# Design review: a two-helix face against a mixed greasy and polar site

The target is a DUF3892 domain-containing protein from *Fructilactobacillus lindneri*, and its binding site poses a mixed chemical problem. Nonpolar side chains lie close to charged ones, and exposed backbone offers hydrogen bonds between them. A binder has to cover the greasy parts without stranding the polar ones.

Target sequence: MVIIMNDEIIKVHLDNPDSDKESDITSVQLLNGGVVSIELIISYIDSGTKFFYTTASKAIADVEVVRPEGKMPYIRTMHDGTLDDNLLSLPRF

Starting binder sequence: QSTEEIFNSLSEEEQQEVLKYYNKSVENYRKYFGGEGGEDMSEEQKAEMFDFHVRKTQRMKEQQ

In silico complex, binder last:
Amino acid sequence: MVIIMNDEIIKVHLDNPDSDKESDITSVQLLNGGVVSIELIISYIDSGTKFFYTTASKAIADVEVVRPEGKMPYIRTMHDGTLDDNLLSLPRF
Amino acid sequence: QSTEEIFNSLSEEEQQEVLKYYNKSVENYRKYFGGEGGEDMSEEQKAEMFDFHVRKTQRMKEQQ
């Protein structure tokens, strides 16, 4: 189990609380680190920190960075073909 | 316990690991989010990023 490098995201924040897009997440709450902006999360992922969340079905889902050309990077759920939800299934704050 | 107190309590090897990941995170932040014209991260952002890596290294040390 490679959990010593990982941090769990337990809540997400979207400036538009009605959004259904992972790309609209602007900050997250970590189990072990409070509320962190998406810019810092992305920087940590790029430097080797792994983040995950726990799905509604209790599976562990990894998080990845998406870098669309000419747009702001964002995070999303890394799907392995077995997941049935994404980060937006987490409580919002 | 403050970030600096934790950092100073780490071994030299652990301190170098913190700095390695902190510097990588700063570099990556500047690559995608840094301002033009030499703008830098705020002191608050740097302190937050340093604290993150210090506390992560402490947690990893305690798990070993």

On the target, Leu40, Ile42, Tyr44, Met72 and Pro73 provide nonpolar surface, while Glu39, Asp46, Arg67 and Asp7 bring charge. Ser47 sits near the end of a helix.

The binder is a 64-residue minibinder that meets this site with its second and third helices. On helix 2, binder Phe33 packed against target Glu39, Ile42, Met72 and Pro73, while Ser25 and Asn28 made hydrogen bonds near the end of the target helix. On helix 3, Phe52 packed among target Asp7, Tyr44, Thr49 and Phe51, and Arg59 formed a salt bridge with Asp7.

The structures are models, and each change in binding was likewise predicted, not measured. All substitutions below are in the binder. Each variant was compared with the working design, meaning the best version so far, which changed only when a variant was predicted to improve on it.

## Y21K with S25A

With Y21K and S25A, the predicted affinity of the binder for the target fell. Both positions are on helix 2. Residue 21 only grazed target Ser47, as tyrosine and as lysine. Ser25 had hydrogen-bonded to Ser47; Ala25 made only slight contact with Ser43, Tyr44 and Ser47. Alanine's side chain cannot form that bond, which may have contributed, but the pair does not separate the two effects. The working design stayed unchanged.

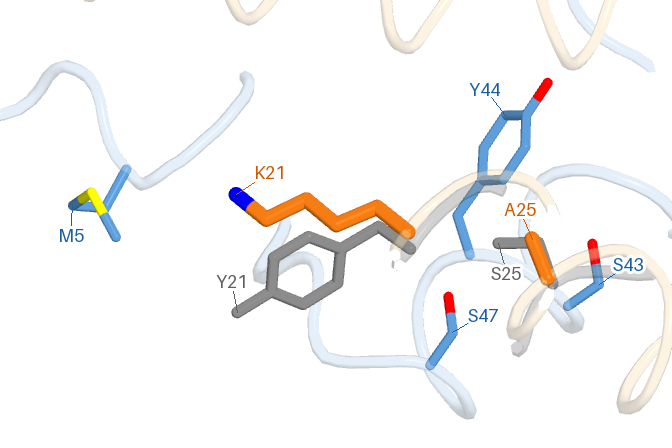
Close-up of S25A and Y21K, with the old side chains gray, the new ones orange, and target residues Met5, Ser43, Tyr44 and Ser47 blue. These views use one predicted model apiece and draw its polar contacts as dashes; the description keeps to bonds found in a majority of the models.

## E48Y with R59V

Owing to E48Y and R59V, the complex was predicted to weaken greatly. On helix 3, Glu48 had packed on target Leu40 and Arg59 had paired with the acidic Asp7. The variant's model did not settle into a dependable arrangement, so its new contacts cannot be read. Valine carries no charge to pair with Asp7, a plausible part of the loss, though E48Y may share the blame. Neither substitution was kept.

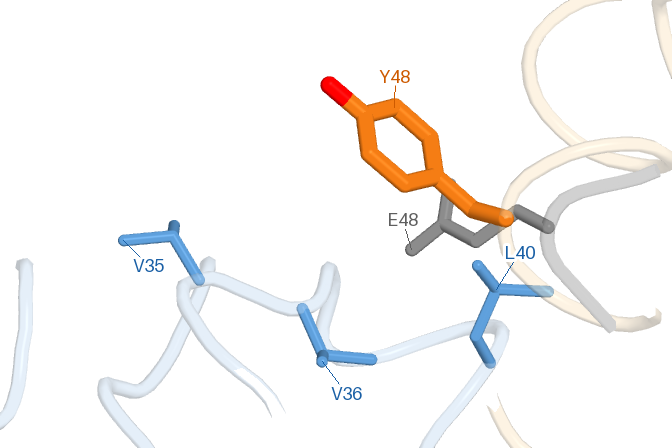
Close-up of E48Y, with target residues Val35, Val36 and Leu40.

## K24S with F33R

K24S with F33R is likely, relative to the working design, strongly detrimental to binding the target. Lys24 had packed on target Ser47, and Phe33 had covered Glu39, Ile42, Met72 and Pro73. No reliable placement emerged for either new side chain. A charged arginine is probably a poor replacement for phenylalanine beside Ile42, Met72 and Pro73, but the result belongs to the pair. The earlier residues remained.

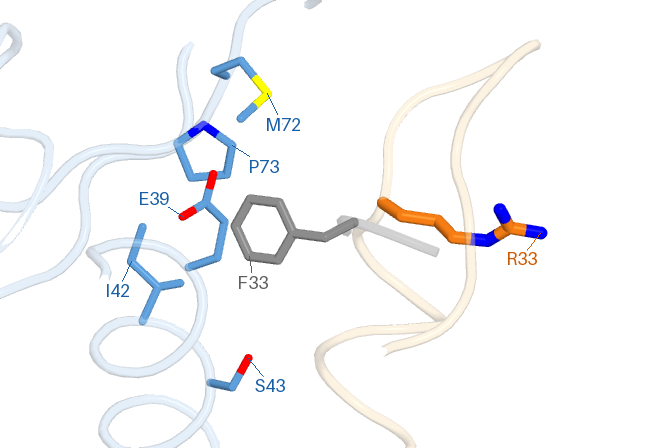
Close-up of F33R laid onto the earlier design's pose, with target residues Glu39, Ile42, Ser43, Met72 and Pro73.

## Y21H

With Y21H, the binder was predicted to hold the target much less firmly. Tyr21 had made only slight contact with target Ser47, whereas His21 formed a side-chain hydrogen bond to that residue's backbone. Elsewhere, binder Gln63 lost its packing on target Ile4. One lost contact against one gained bond does not explain so large a predicted drop. Tyr21 stayed.

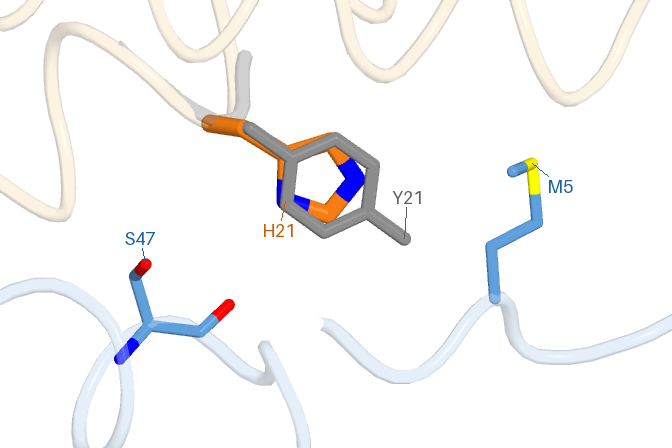
Close-up of Y21H, with target residues Met5 and Ser47.

## N28Y with F52I

Flagging N28Y with F52I: probably much looser than the working design, by prediction. Asn28 had packed on target Asp46 and hydrogen-bonded to its backbone; Phe52 had packed on Asp7, Tyr44, Thr49 and Phe51. The variant gave no trustworthy interface to compare. Isoleucine lacks the aromatic ring that phenylalanine placed beside Tyr44 and Phe51, which may matter, but the much larger Tyr28 could equally have disturbed the fit. Both substitutions were dropped.

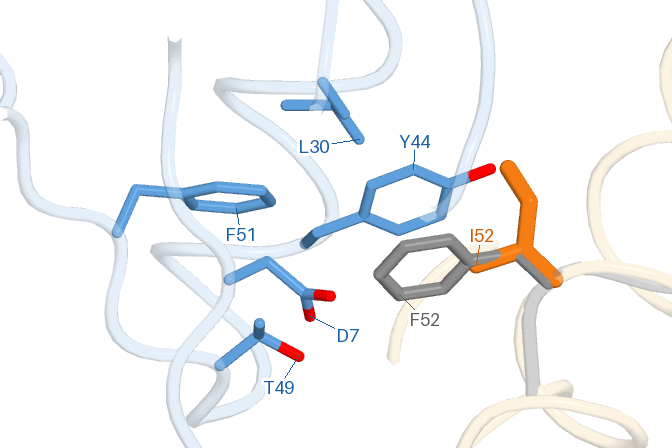
Close-up of F52I laid onto the earlier design's pose, with target residues Asp7, Leu30, Tyr44, Thr49 and Phe51.

## K56N

With K56N, the predicted affinity of the binder for the target rose. Lys56, on helix 3, had lain at the edge of target Met5, Asp7 and Thr49. Asn56 packed on Met5, and its side chain hydrogen-bonded to the backbone of Asn6. Binder Tyr21 also gained packing on Met5 and Ser47 and a hydrogen bond to the backbone of Ile3.

There were costs: Phe52 and Arg59 lost their contacts with Asp7, and Met60 lost Met5. The shorter, uncharged asparagine may simply suit this spot better than lysine. K56N was carried forward.

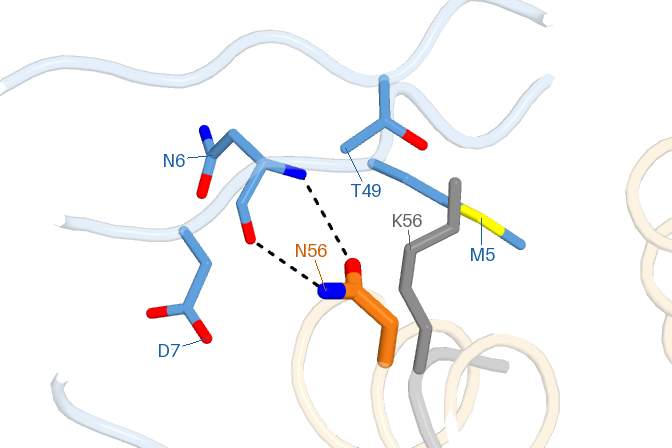
Close-up of K56N, with target residues Met5, Asn6, Asp7 and Thr49.

## E39K with Q64N

Owing to E39K and Q64N, the complex was predicted to strengthen. Binder residue 39, in a loop, had no steady contact with the target before or after. Gln64, near the chain's end, had lightly touched target Val2 and Ile3, and Asn64 lost even that. The contacts therefore do not explain the gain, nor can it be assigned to either substitution. Both joined K56N in the working design.

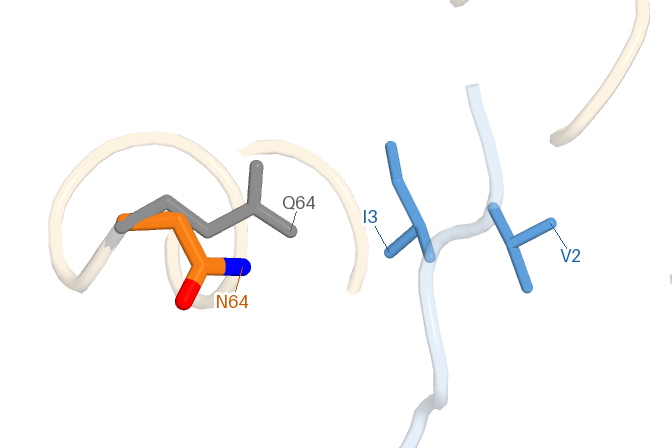
Close-up of Q64N, with target residues Val2 and Ile3.

## K24R

K24R is likely, relative to the working design, detrimental to binding the target. Lys24 had packed on target Ser47. Arg24 kept that packing and added a side-chain hydrogen bond to the Ser47 backbone, while the backbone of residue 24 also bonded to Ser47. The modelled contacts grew richer as the prediction worsened, so they offer no explanation. Lysine was retained.

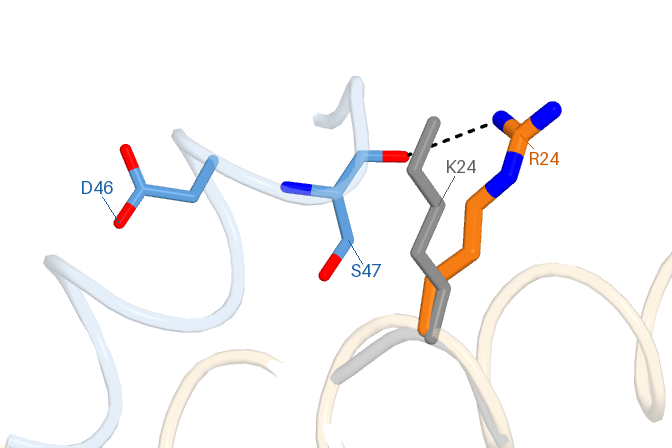
Close-up of K24R, with target residues Asp46 and Ser47.

## K24L with F52W

With K24L and F52W, the binder was predicted to hold the target less firmly. Leu24 lost the packing on target Ser47, though its backbone hydrogen-bonded there. Trp52 kept Phe52's contacts with Tyr44, Thr49 and Phe51 and added Leu30.

Around them, binder Tyr21 lost Gly48, Asn28 lost its bond to the Asp46 backbone, and Met49 lost Leu40. The bulkier tryptophan may have disturbed its surroundings, but K24L was also present. The working design did not change.

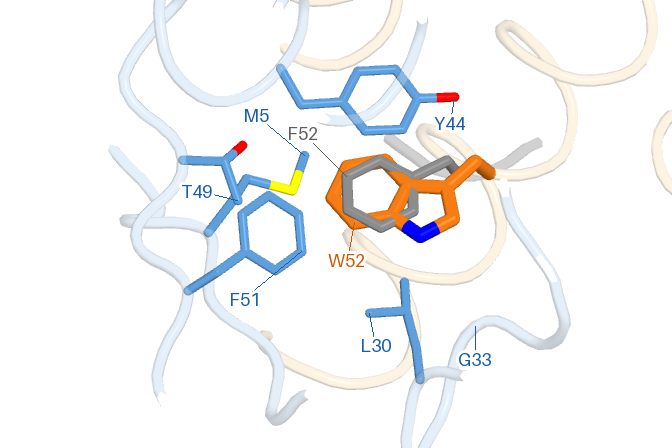
Close-up of F52W, with target residues Met5, Leu30, Gly33, Tyr44, Thr49 and Phe51.

## F33H with M60F

Flagging F33H with M60F: probably much looser than the working design, by prediction. Phe33 had packed on target Glu39, Ile42, Met72 and Pro73; Met60 had packed on Ile3 and Asn6. The modelled variant left both new side chains without a credible position. Histidine is more polar than phenylalanine, so it may suit the greasy surface less well, although M60F cannot be excluded as a cause. Neither was adopted.

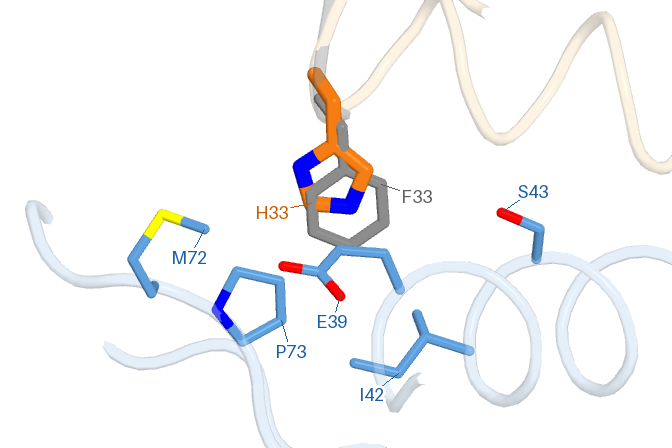
Close-up of F33H laid onto the earlier design's pose, with target residues Glu39, Ile42, Ser43, Met72 and Pro73.

## F33A

With F33A, the predicted affinity of the binder for the target fell sharply. This single substitution removed the aromatic side chain that had packed on target Glu39, Ile42, Met72 and Pro73. The variant had no dependable modelled interface. Alanine is probably too small to cover that surface. Here the loss can be assigned to position 33 alone, and Phe33 was kept.

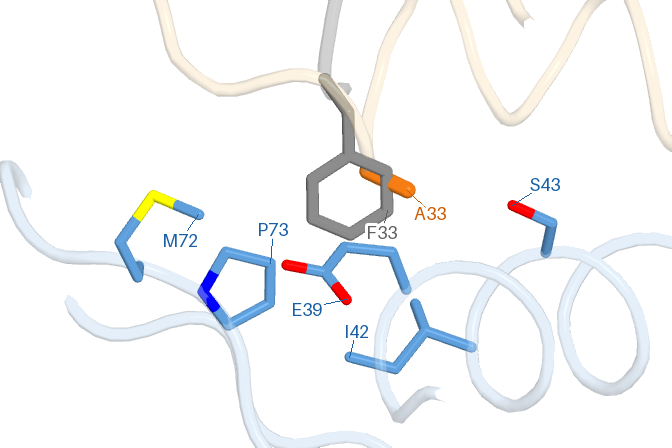
Close-up of F33A laid onto the earlier design's pose, with target residues Glu39, Ile42, Ser43, Met72 and Pro73.

## S25A with H53F

Owing to S25A and H53F, the complex was predicted to strengthen. Ser25 had packed on target Tyr44 and hydrogen-bonded to Ser47; Ala25 instead packed on Ser43. Phe53 kept His53's contacts with Met5 and Tyr44.

Nearby, binder Glu17 gained packing on Ile3, Tyr29 gained Ser43, and Arg59 regained its salt bridge with Asp7. The less polar phenylalanine may be better matched to Met5 and Tyr44, but the pair leaves credit undivided. Both substitutions entered the working design.

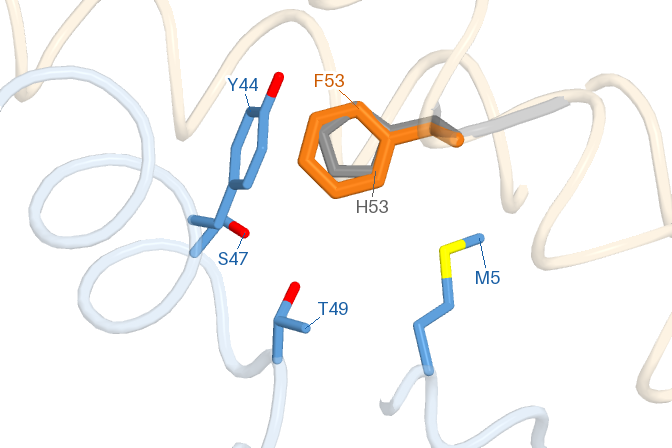
Close-up of H53F, with target residues Met5, Tyr44, Ser47 and Thr49.

## Y21H in the updated design

Y21H is likely, relative to the working design, neutral for binding the target. Tyr21 now hydrogen-bonded to the backbones of target Ile3 and Met5 and packed on Met5, Ser47 and Gly48. His21 kept the Met5 packing and bonded to the Ser47 backbone instead. This exchange of polar contacts may have roughly balanced out. Tyrosine remained in place.

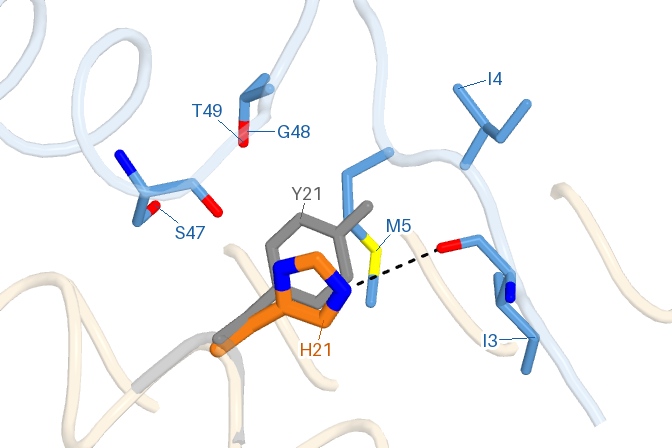
Close-up of Y21H, with target residues Ile3, Ile4, Met5, Ser47, Gly48 and Thr49.

## V18F with Y21S

With V18F and Y21S, the binder was predicted to hold the target much less firmly. Val18 had only brushed target Met5, and Phe18 found no steady contact. Ser21 lost Tyr21's bonds to the Ile3 and Met5 backbones, leaving slight contact with Met5 and Ser47. Serine is probably too small to replace tyrosine's reach, though V18F may also have contributed. Both were rejected.

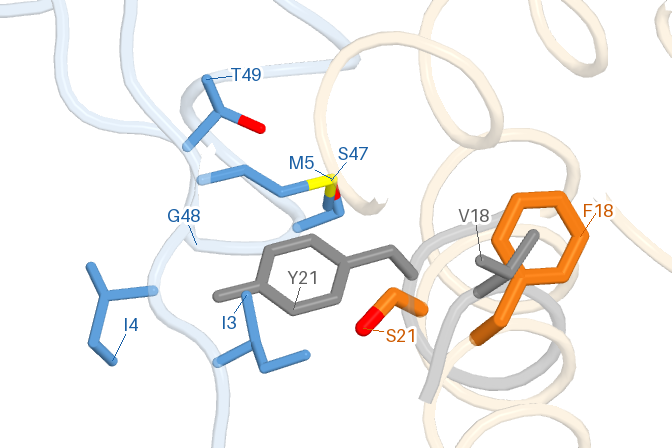
Close-up of Y21S and V18F, with target residues Ile3, Ile4, Met5, Ser47, Gly48 and Thr49.

## E13R with K24E

Flagging E13R with K24E: probably indistinguishable from the working design, by prediction. Glu13 had packed on target Met1 and hydrogen-bonded to its backbone; Arg13 did neither steadily. Glu24 only skimmed Ser47, where Lys24 had packed, and binder Asn28 lost its bond to the Asp46 backbone. The contacts do not explain why these losses carried no predicted penalty. The working design was left alone.

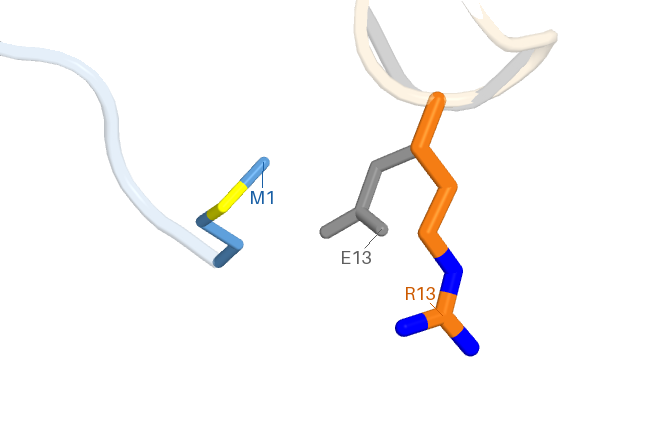
Close-up of E13R, with target residue Met1.

## T57M

With T57M, the predicted affinity of the binder for the target stayed about where it was. Thr57, on helix 3, had lightly touched target Ile3 and Met5. The longer, nonpolar Met57 packed on both, yet this added contact brought no clear predicted benefit. Threonine was kept.

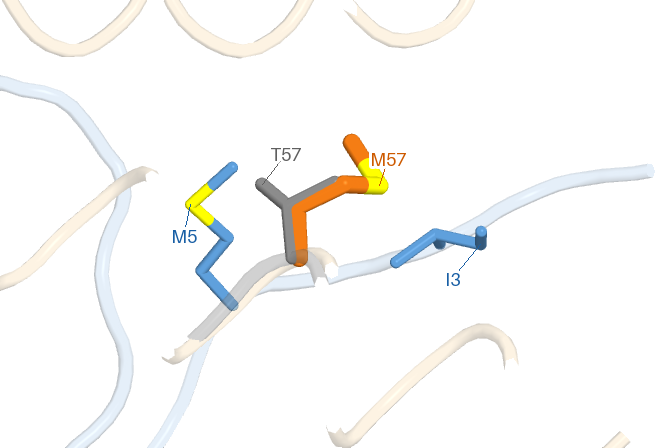
Close-up of T57M, with target residues Ile3 and Met5.

## N28A with Q45I

Owing to N28A and Q45I, the complex was predicted to strengthen. Asn28 had packed on target Asp46 and hydrogen-bonded to its backbone. Ala28 gave up that bond but packed on Ser43 as well as Asp46. Ile45 gained a slight touch on Leu40, where Gln45 had had no steady contact. Alanine's small size may favor a close fit at position 28, but Q45I could also have helped. Both were carried forward.

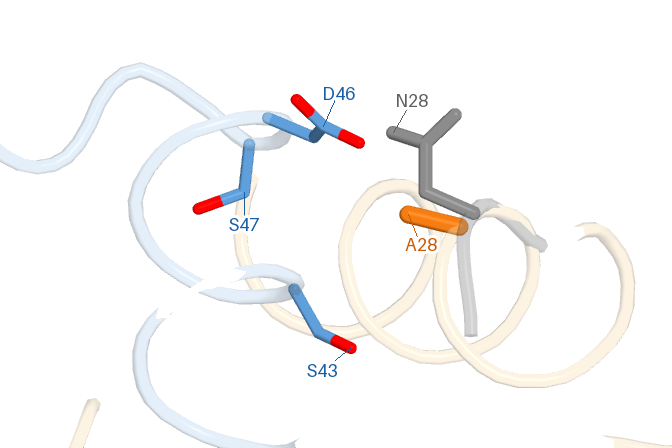
Close-up of N28A, with target residues Ser43, Asp46 and Ser47.

## The final design

This last working design was the best overall, and was predicted to bind far better than the start. It carries K56N, E39K, Q64N, S25A, H53F, N28A and Q45I.

Final binder sequence: QSTEEIFNSLSEEEQQEVLKYYNKAVEAYRKYFGGEGGKDMSEEIKAEMFDFFVRNTQRMKEQN

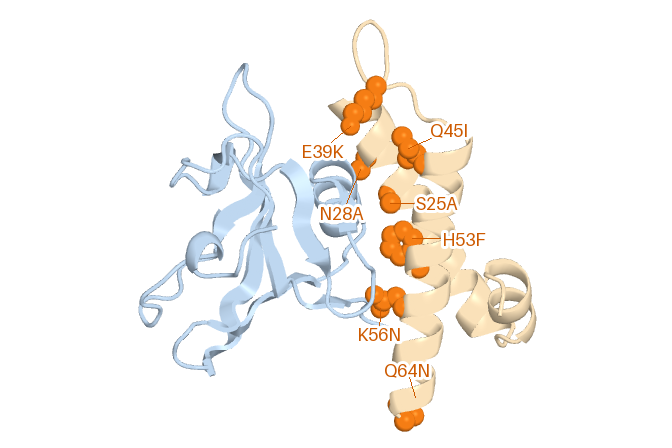
The whole final complex, with the target pale blue, the binder pale orange, and side chains that differ from the start shown as orange spheres.

## What this target wants from a binder

The predictions favor a large, nonpolar aromatic side chain at binder position 33, against target Ile42, Met72 and Pro73. Phenylalanine is the clearest anchor: alanine alone was predicted to be very costly, and arginine and histidine each appeared in badly losing pairs. Phenylalanine is also favored at 52, near target Tyr44 and Phe51, though isoleucine and tryptophan were tested only alongside other changes. At 53 it seems to suit Met5 and Tyr44, with credit shared with S25A.

Near Met5 and Asn6, a short polar side chain is favored at 56, where asparagine improved the prediction by itself. Tyrosine is a sound choice at 21; histidine was poor in one background and neutral in another, and serine lost in a pair.

Small side chains look promising at 25 and 28, beside Ser43. Still, S25A sat in both a losing and a winning pair, and N28A was never tested alone. At 24, lysine is safer than arginine, while glutamate was tolerated in a pair. Keeping Glu48 and Arg59 is prudent, since replacing them together was predicted to be very harmful, though their separate roles are unknown.

Above all, avoid shrinking Phe33 or making it polar, and do not assume that an added contact means stronger binding. K24R gained hydrogen bonds yet was predicted to be worse, and T57M gained packing without clear benefit.